Student: The target is an ABM domain-containing protein: MMIVATMKVKRSELEAFRSFEGLAARIMQRHGGALERAVFVDSGEGDWVREVHLVRFDDAAAFERYREDQELKSHAALRERCVLETEVLVGDEVDYYSSSIGSGSGNTAS

The starting design is an 83-residue minibinder: GPEVKKISDDKFEFSETHKGKKYIIIYDAKNKSVKSISGAVAAEMALSSALRLEEGKITFEEFVEDAKEILKGLVKEEELEEQ

Here is the predicted structure of the unmutated complex.
């Protein structure tokens, strides 16, 4: 199970946000999850930046155990202070592009 | 209290306004996504409940109540922080 999380983060709180997400990433690992990729995006304007996280969990039950973790819950107010918006999507990993070299011609099973 | 609004057949908005700040959760069953505006952990909490709904572990009415309780909790935390 893949989760794509897109976050609008207050520029002034970016250090605190990254501290919390480091904690969250460690907690994910003890519940069958992993933060596999994090991307930082800054338009240069406004009081906010974006981060996009790709997160893997073994299944929905693993994600639920992570969400119910008491250490994670004890830091929820910190994340609320740092983040203006969150969007999470549930999806599946694809590998169509790992076998394509120089091709833009569409989806091909590898 | 928290309100629920049907945007479309598969999309629902839950909202609560407190002292001029609007807390919003948007559930999109078709795209399997949850978005929150103010109350950033709300999206992840609501996604966990939405996955239980999709697995048949709870009813839609139970999911609606979960989303409302998430918003009530955010408002209450904001009130405590203002002291």
């Amino acid at each position: 199970m893949m989760i794509v999380a897109t976050m609008k983060v207050k520029r002034s709180e970016l250090e605190a946000f990254r501290s919390f997400e480091g904690l969250a990433a460690r907690i994910m690992q003890r519940h069958g999850g992993a933060l596999e990729r994090a991307v930082f995006v800054d338009s240069g304007e406004g009081d906010w930046v974006r981060e996009v996280h790709l997160v893997r969990f073994d299944d929905a039950a693993a994600f639920e155990r992570y969400r119910e973790d008491q250490e994670l819950k004890s830091h929820a107010a910190l994340r609320e202070r740092c983040v203006l918006e969150t969007e999470v999507l549930v999806g599946d990993e694809v590998d169509y592009y790992s076998s394509s070299i120089g091709s833009g011609s569409g989806n091909t099973a590898s | 209290g928290p309100e629920v609004k049907k945007i479309s057949d598969d999309k629902f908005e839950f909202s609560e306004t407190h002292k001029g700040k609007k807390y919003i959760i948007i559930y999109d069953a078709k795209n399997k996504s949850v978005k929150s505006i103010s109350g950033a952990v709300a999206a992840e909490m609501a996604l966990s409940s939405a996955l239980r709904l999709e697995e048949g572990k709870i009813t839609f009415e139970e999911f609606v109540e979960d989303a409302k309780e998430i918003l009530k909790g955010l408002v209450k935390e904001e009130e405590l922080e203002e002291q």

Where do they meet?

Tutor: The binder's fourth strand pairs with the target strand running from L84 to V90. The following loop meets target R79 and E80, and the binder's first helix lies against target F63, R67, V88 and V90. All structures and outcomes here are computed predictions about that interface, not measurements. Each mutant builds on the best design so far, the incumbent.

Student: Take A to V at position 43 and L to H at 74. Binder A43 rests on target T86, and binder L74 grazes target E80. Should this bind worse than the start?

Tutor: Yes, it is predicted to. No reliable bound arrangement emerges, so contacts cannot tell us why.

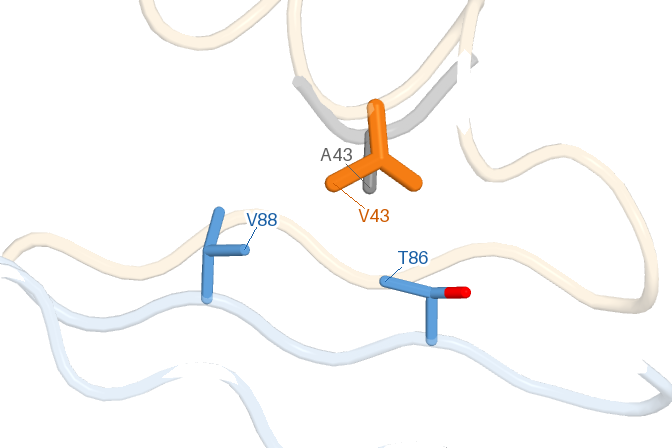
A to V at 43 near target T86 and V88, with the old side chain gray, the new orange and target residues blue. The close-ups each come from a single predicted structure, whose polar contacts are dashed; a bond that most other predictions lack is treated as absent in the text.

Student: Say we make K to A at 35 and I to Y at 37. The lysine forms a salt bridge with target E85 and touches E87; the isoleucine touches E85. Gain, loss or no real change?

Tutor: A predicted loss. Alanine still meets target E87 and tyrosine E85, but the salt bridge disappears, which may matter beside this acidic strand.

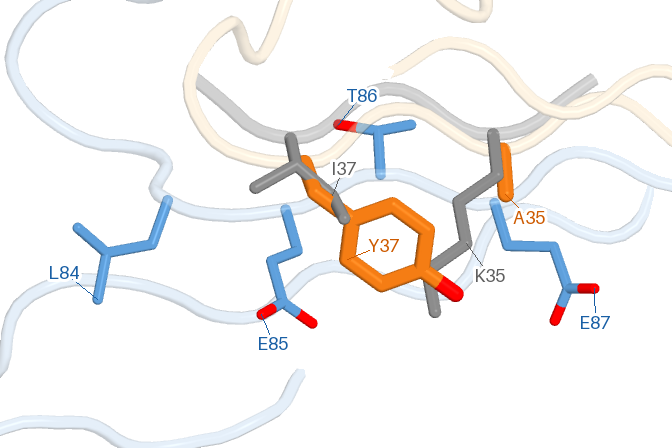
K to A at 35 and I to Y at 37, with target L84 through E87.

Student: True or false: G to A at 39 with A to S at 40 costs binding. Both backbones hydrogen-bond to target E80, and binder A40 also contacts target R79, V83 and T86.

Tutor: True, as modelled. Serine adds hydrogen bonds to target R79 and E80, but position 39 loses its backbone bond. Perhaps the loop needs glycine's flexibility, or minimal bulk at 40.

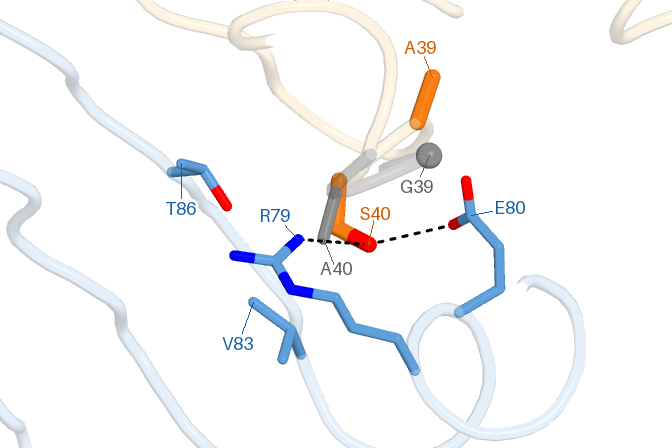
G to A at 39 and A to S at 40, with target R79, E80, V83 and T86.

Student: Binder V41, in that loop, touches target R79 and bonds through its backbone to E80. Should V to F at position 41 bind worse?

Tutor: No, it is predicted to bind better and becomes the incumbent. The ring reaches target F20, L72, A76 and R79, probably burying a largely hydrophobic patch beyond valine's reach.

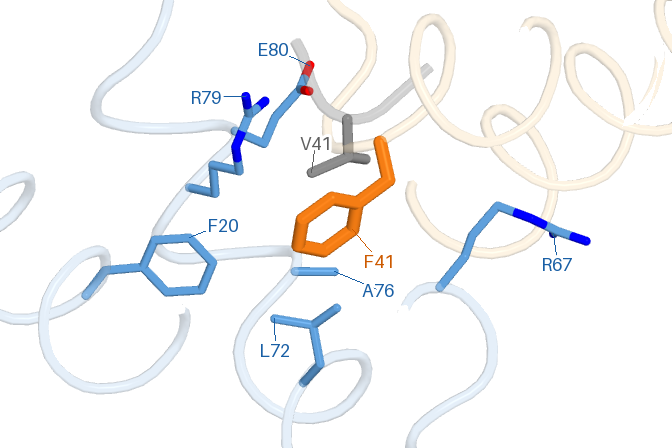
V to F at 41, with target F20, L72, A76 and R79.

Student: Suppose we make A to W at 43, which touches target T86, and S to E at 48, which touches target F63 and R67. Which way does binding go?

Tutor: Sharply down, by prediction. Tryptophan meets target F63, T86 and V88, but binder E44 and L47 lose target V88, suggesting crowding. Glutamate pairs with target R67 but sits near the acidic E64 and E68. Either could hurt.

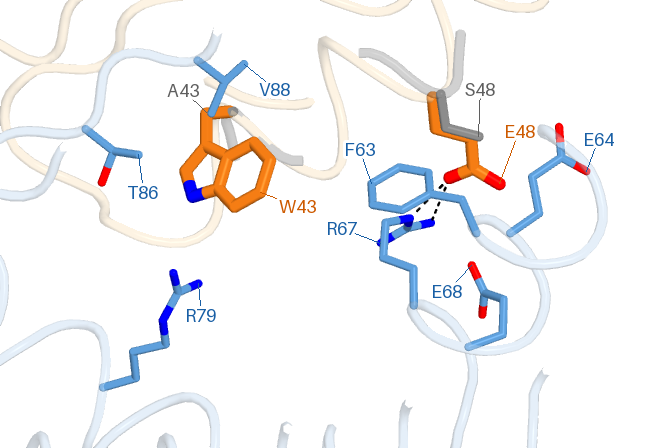
A to W at 43 and S to E at 48, with target F63, E64, R67 and T86.

Student: True or false: A to Q at 40 with S to L at 48 weakens binding. The alanine lies against target A76 and E80, the serine against F63 and R67.

Tutor: True, and the computed loss is large. Glutamine contacts target E80 but not A76; leucine covers target F63, E64 and R67, while binder L47 loses F63. Either newcomer may be too bulky.

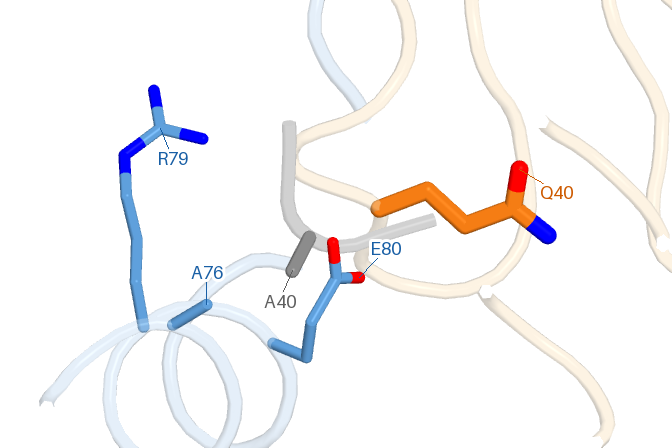
A to Q at 40, with target A76, R79 and E80.

Student: Should A to G at 43 with E to D at 44 bind worse? The alanine touches target T86; the glutamate touches target F63 and V88 and pairs with R79.

Tutor: Yes, far worse in the prediction. Glycine makes no lasting contact, and aspartate keeps only the salt bridge. Both shorter residues give up packing and may also destabilize the helix.

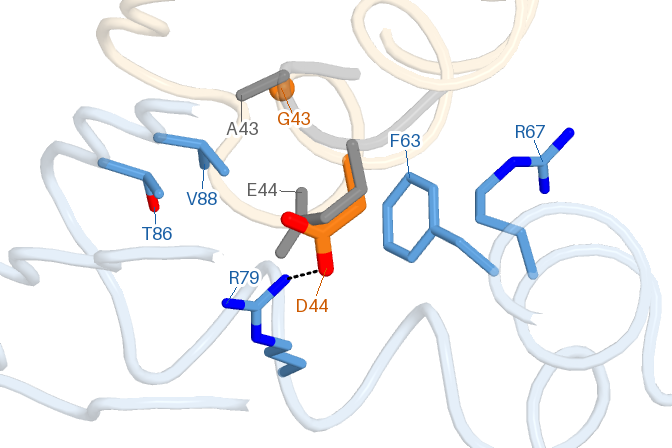
A to G at 43 and E to D at 44, with target F63, R79, T86 and V88.

Student: Say we make M to D at 45, which leans on target R67, and E to Q at 77, a second-helix position without steady contact. Gain, loss or neither?

Tutor: A predicted gain, and both carry forward. Aspartate forms a salt bridge with target R67, while glutamine only brushes target A77. The charge pair is the likelier cause, though it isn't isolated.

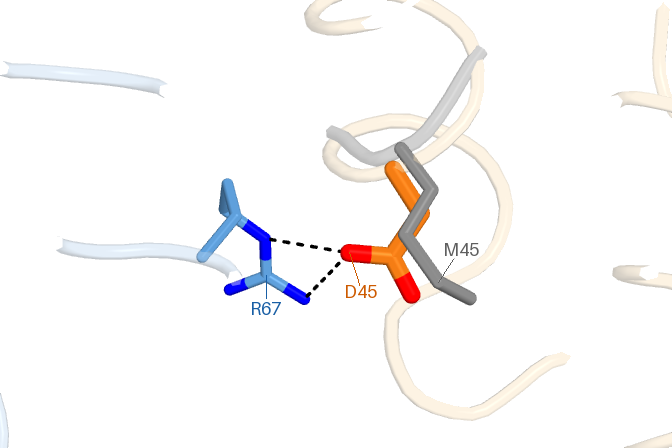
M to D at 45, with target R67.

Student: True or false: S to V at 48 with Q to L at 77 costs binding. The serine touches target F63, and the glutamine skims target A77.

Tutor: False; predicted binding improves, making this the incumbent. Valine meets target F63, E64 and R67, and leucine target A76 and A77. Added packing at either spot could be responsible.

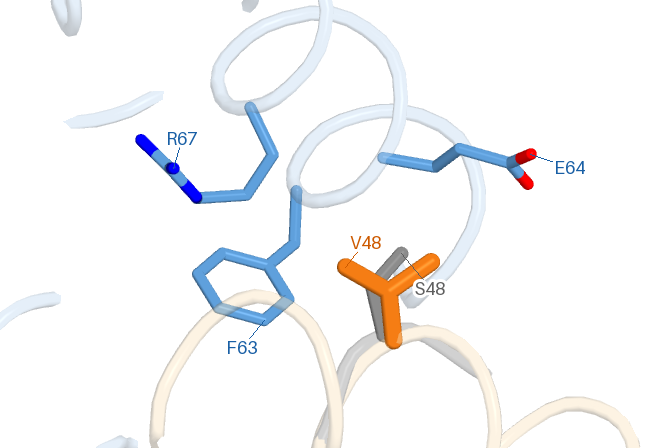
S to V at 48, with target F63, E64 and R67.

Student: With that valine against target F63, E64 and R67, should V to P at position 48 bind worse?

Tutor: Yes, it is expected to be much worse. Proline keeps target F63 and E64 but loses R67. Lacking a backbone amide hydrogen, it probably distorts the helix.

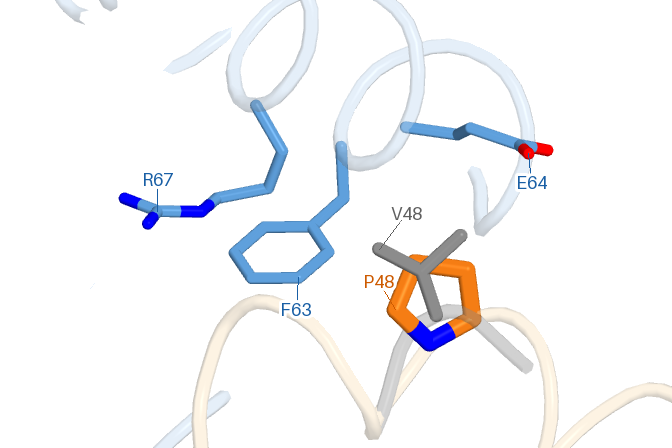
V to P at 48, with target F63, E64 and R67.

Student: Consider K to S at 32, whose backbone pairs with target V90, and E to T at 55, which grazes target A60. Any gain or loss?

Tutor: No real change is predicted, so the incumbent stays. Threonine has no steady contact, and serine keeps the backbone bond, so apparently little of value is removed.

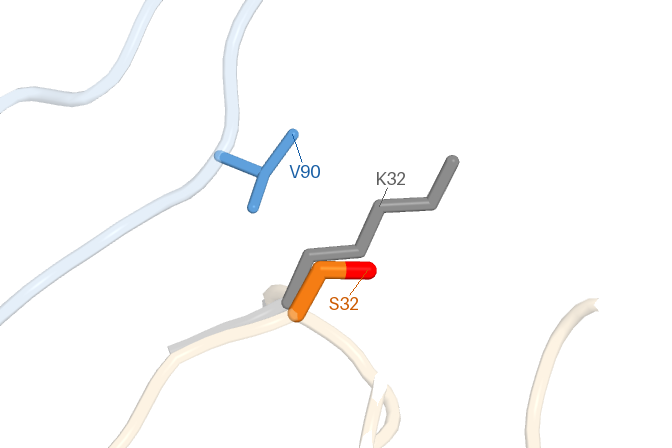
K to S at 32, with target V90.

Student: True or false: D to R at 45 with L to A at 51 loses binding. The aspartate pairs with target R67; the leucine sits against target M1, A60 and V90.

Tutor: True, with a heavy predicted loss. Arginine puts positive charge beside target R67, alanine loses the hydrophobic contacts, and binder K32 loses its bond to target V90. Repulsion and lost packing may both contribute.

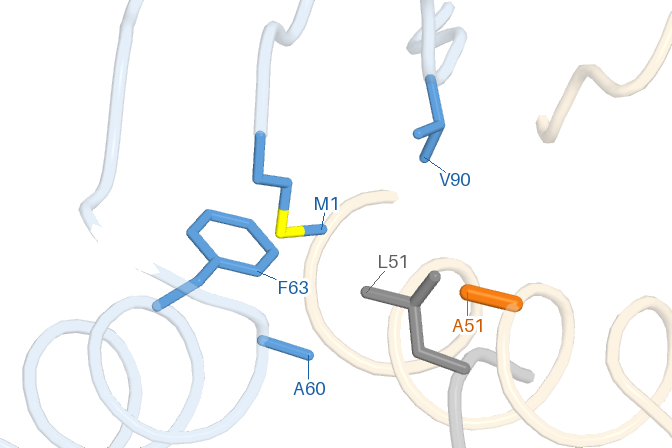
L to A at 51, with target M1, A60, F63 and V90.

Student: Should A to Q at position 40, alone, bind worse? The alanine touches target A76 and E80, with backbone bonds to R79 and E80.

Tutor: Yes, it is modelled as worse. Glutamine touches target E80 and V83, and its backbone bonds to R79 and T86. Binder K21 loses its salt bridge to target E80, and binder G39 its hydrogen bond there, suggesting that bulk shifts the loop.

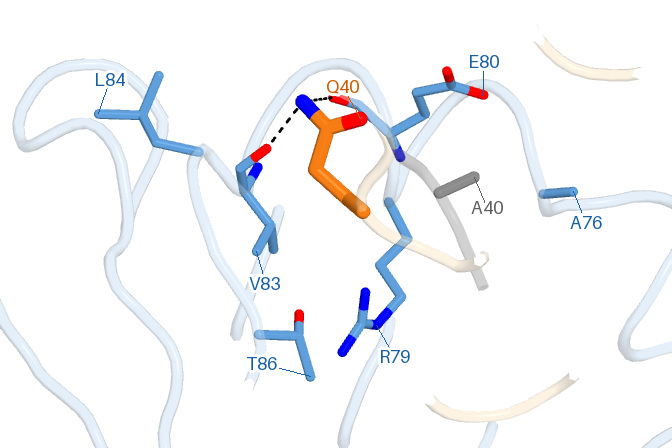
A to Q at 40, with target R79, E80, V83 and T86.

Student: Say we change that same residue, A to I at 40, and add D to Q at 45, the partner of target R67. Gain, loss or neither?

Tutor: A large predicted loss. Isoleucine meets target M7, R79 and T86, while binder F41 leaves target F20 and L72. Glutamine hardly reaches target R67. A displaced loop and the missing salt bridge are both plausible causes.

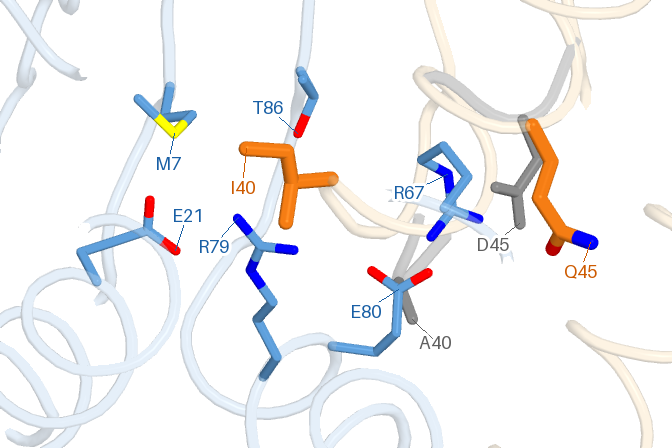
A to I at 40 and D to Q at 45 near target M7, R67, R79 and T86, with the old binder overlaid on the new pose.

Student: True or false: A to V at 40, beside target A76, R79 and E80, with A to G at 43, beside target T86, costs binding.

Tutor: True; computed binding falls steeply. Valine lies against target R79, V83 and T86, and glycine loses T86. Loop crowding, lost helix packing or both may explain it.

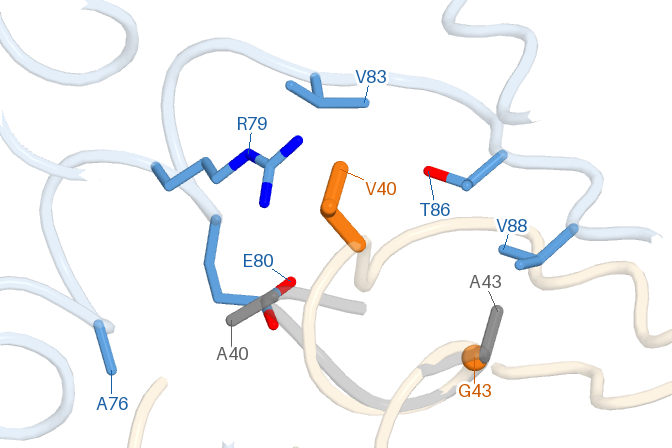
A to V at 40 and A to G at 43, with target R79, E80, V83 and T86.

Student: Should K to R at 32 with L to Q at 77 bind worse? The lysine's backbone pairs with target V90, and the leucine touches target A76 and A77.

Tutor: No, it is predicted to bind better and takes over as incumbent. Arginine keeps the backbone bond and also rests against target V90, while glutamine only grazes target A77. The new packing may help, but the two effects aren't separated.

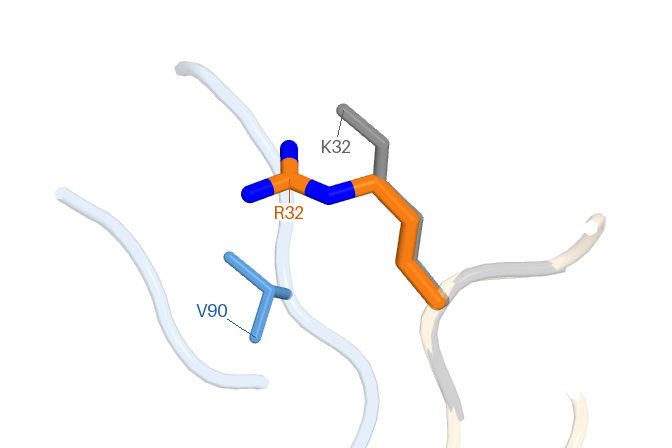
K to R at 32, with target V90.

Student: Suppose we make S to N at 38, backbone-paired with target L84, and F to D at 41, which covers target F20, R67, L72, A76 and R79. Gain, loss or no real change?

Tutor: No real change in the prediction, so the incumbent stands. Asparagine keeps the backbone bond. Aspartate forms salt bridges with target R67 and R79, perhaps making up for the lost ring.

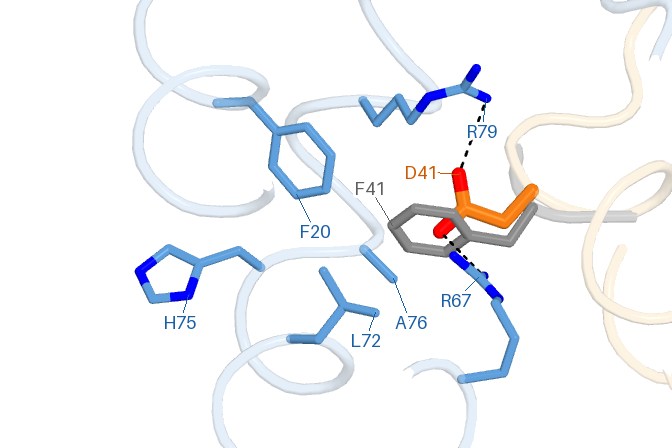
F to D at 41, with target F20, R67, L72 and R79.

Student: True or false: S to E at 36 with E to L at 44 weakens binding. The serine's backbone pairs with target T86; binder E44 touches target R67 and V88 and bridges to R79.

Tutor: True, by a wide computed margin. The backbone bond survives, and leucine meets target F63, R67 and V88 but cannot pair with R79. Binder K21 and K35 also lose their salt bridges, so lost charge pairing is a likely cause.

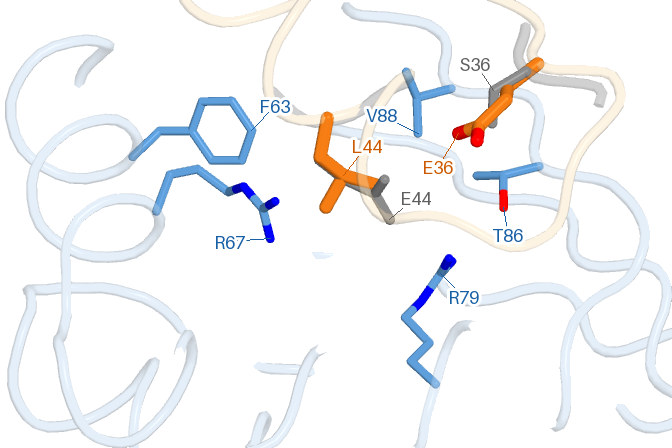
S to E at 36 and E to L at 44, with target F63, R67, R79, T86 and V88.

Student: Should Y to R at 23 with E to R at 44 bind worse? The tyrosine, on the third strand, brushes target E80; the glutamate pairs with target R79.

Tutor: Yes, weaker binding is predicted. Binder R23 gains a salt bridge to target E80, but binder R44, still touching target R67, puts positive charge near target R79. That reversal probably outweighs the new pair.

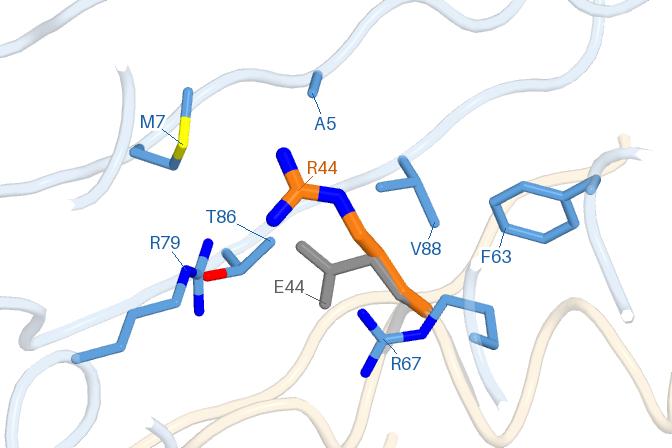
E to R at 44, with target R67, R79 and V88.

Student: Which design comes out best?

Tutor: This one: GPEVKKISDDKFEFSETHKGKKYIIIYDAKNRSVKSISGAFAAEDALVSALRLEEGKITFEEFVEDAKEILKGLVKQEELEEQ

It carries K to R at 32, V to F at 41, M to D at 45, S to V at 48 and E to Q at 77. It is predicted to bind far better than the start, with a confidently modelled interface.

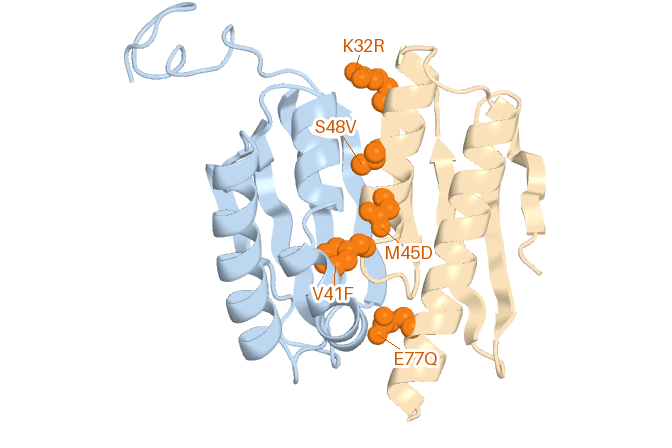
The final complex, with the target pale blue, the binder pale orange and side chains changed from the start as orange spheres.

Student: What does this target want from a binder?

Tutor: The predictions favor a strand whose backbone at 32, 34, 36 and 38 pairs with the target's, with binder K35 opposite target E85. They favor hydrophobic residues at binder 47, 48 and 51 over the surface around target F63 and V90, and acidic binder E44 and D45 facing target R79 and R67. At 41, phenylalanine beats valine, though aspartate, seen only alongside another mutation, appears to serve about as well.

They also favor alanine at 40 and 43, although 43 never changes alone. They argue against bulk at 40, proline at 48, trimming the first helix's contact residues, and positive charge opposite the target's arginines.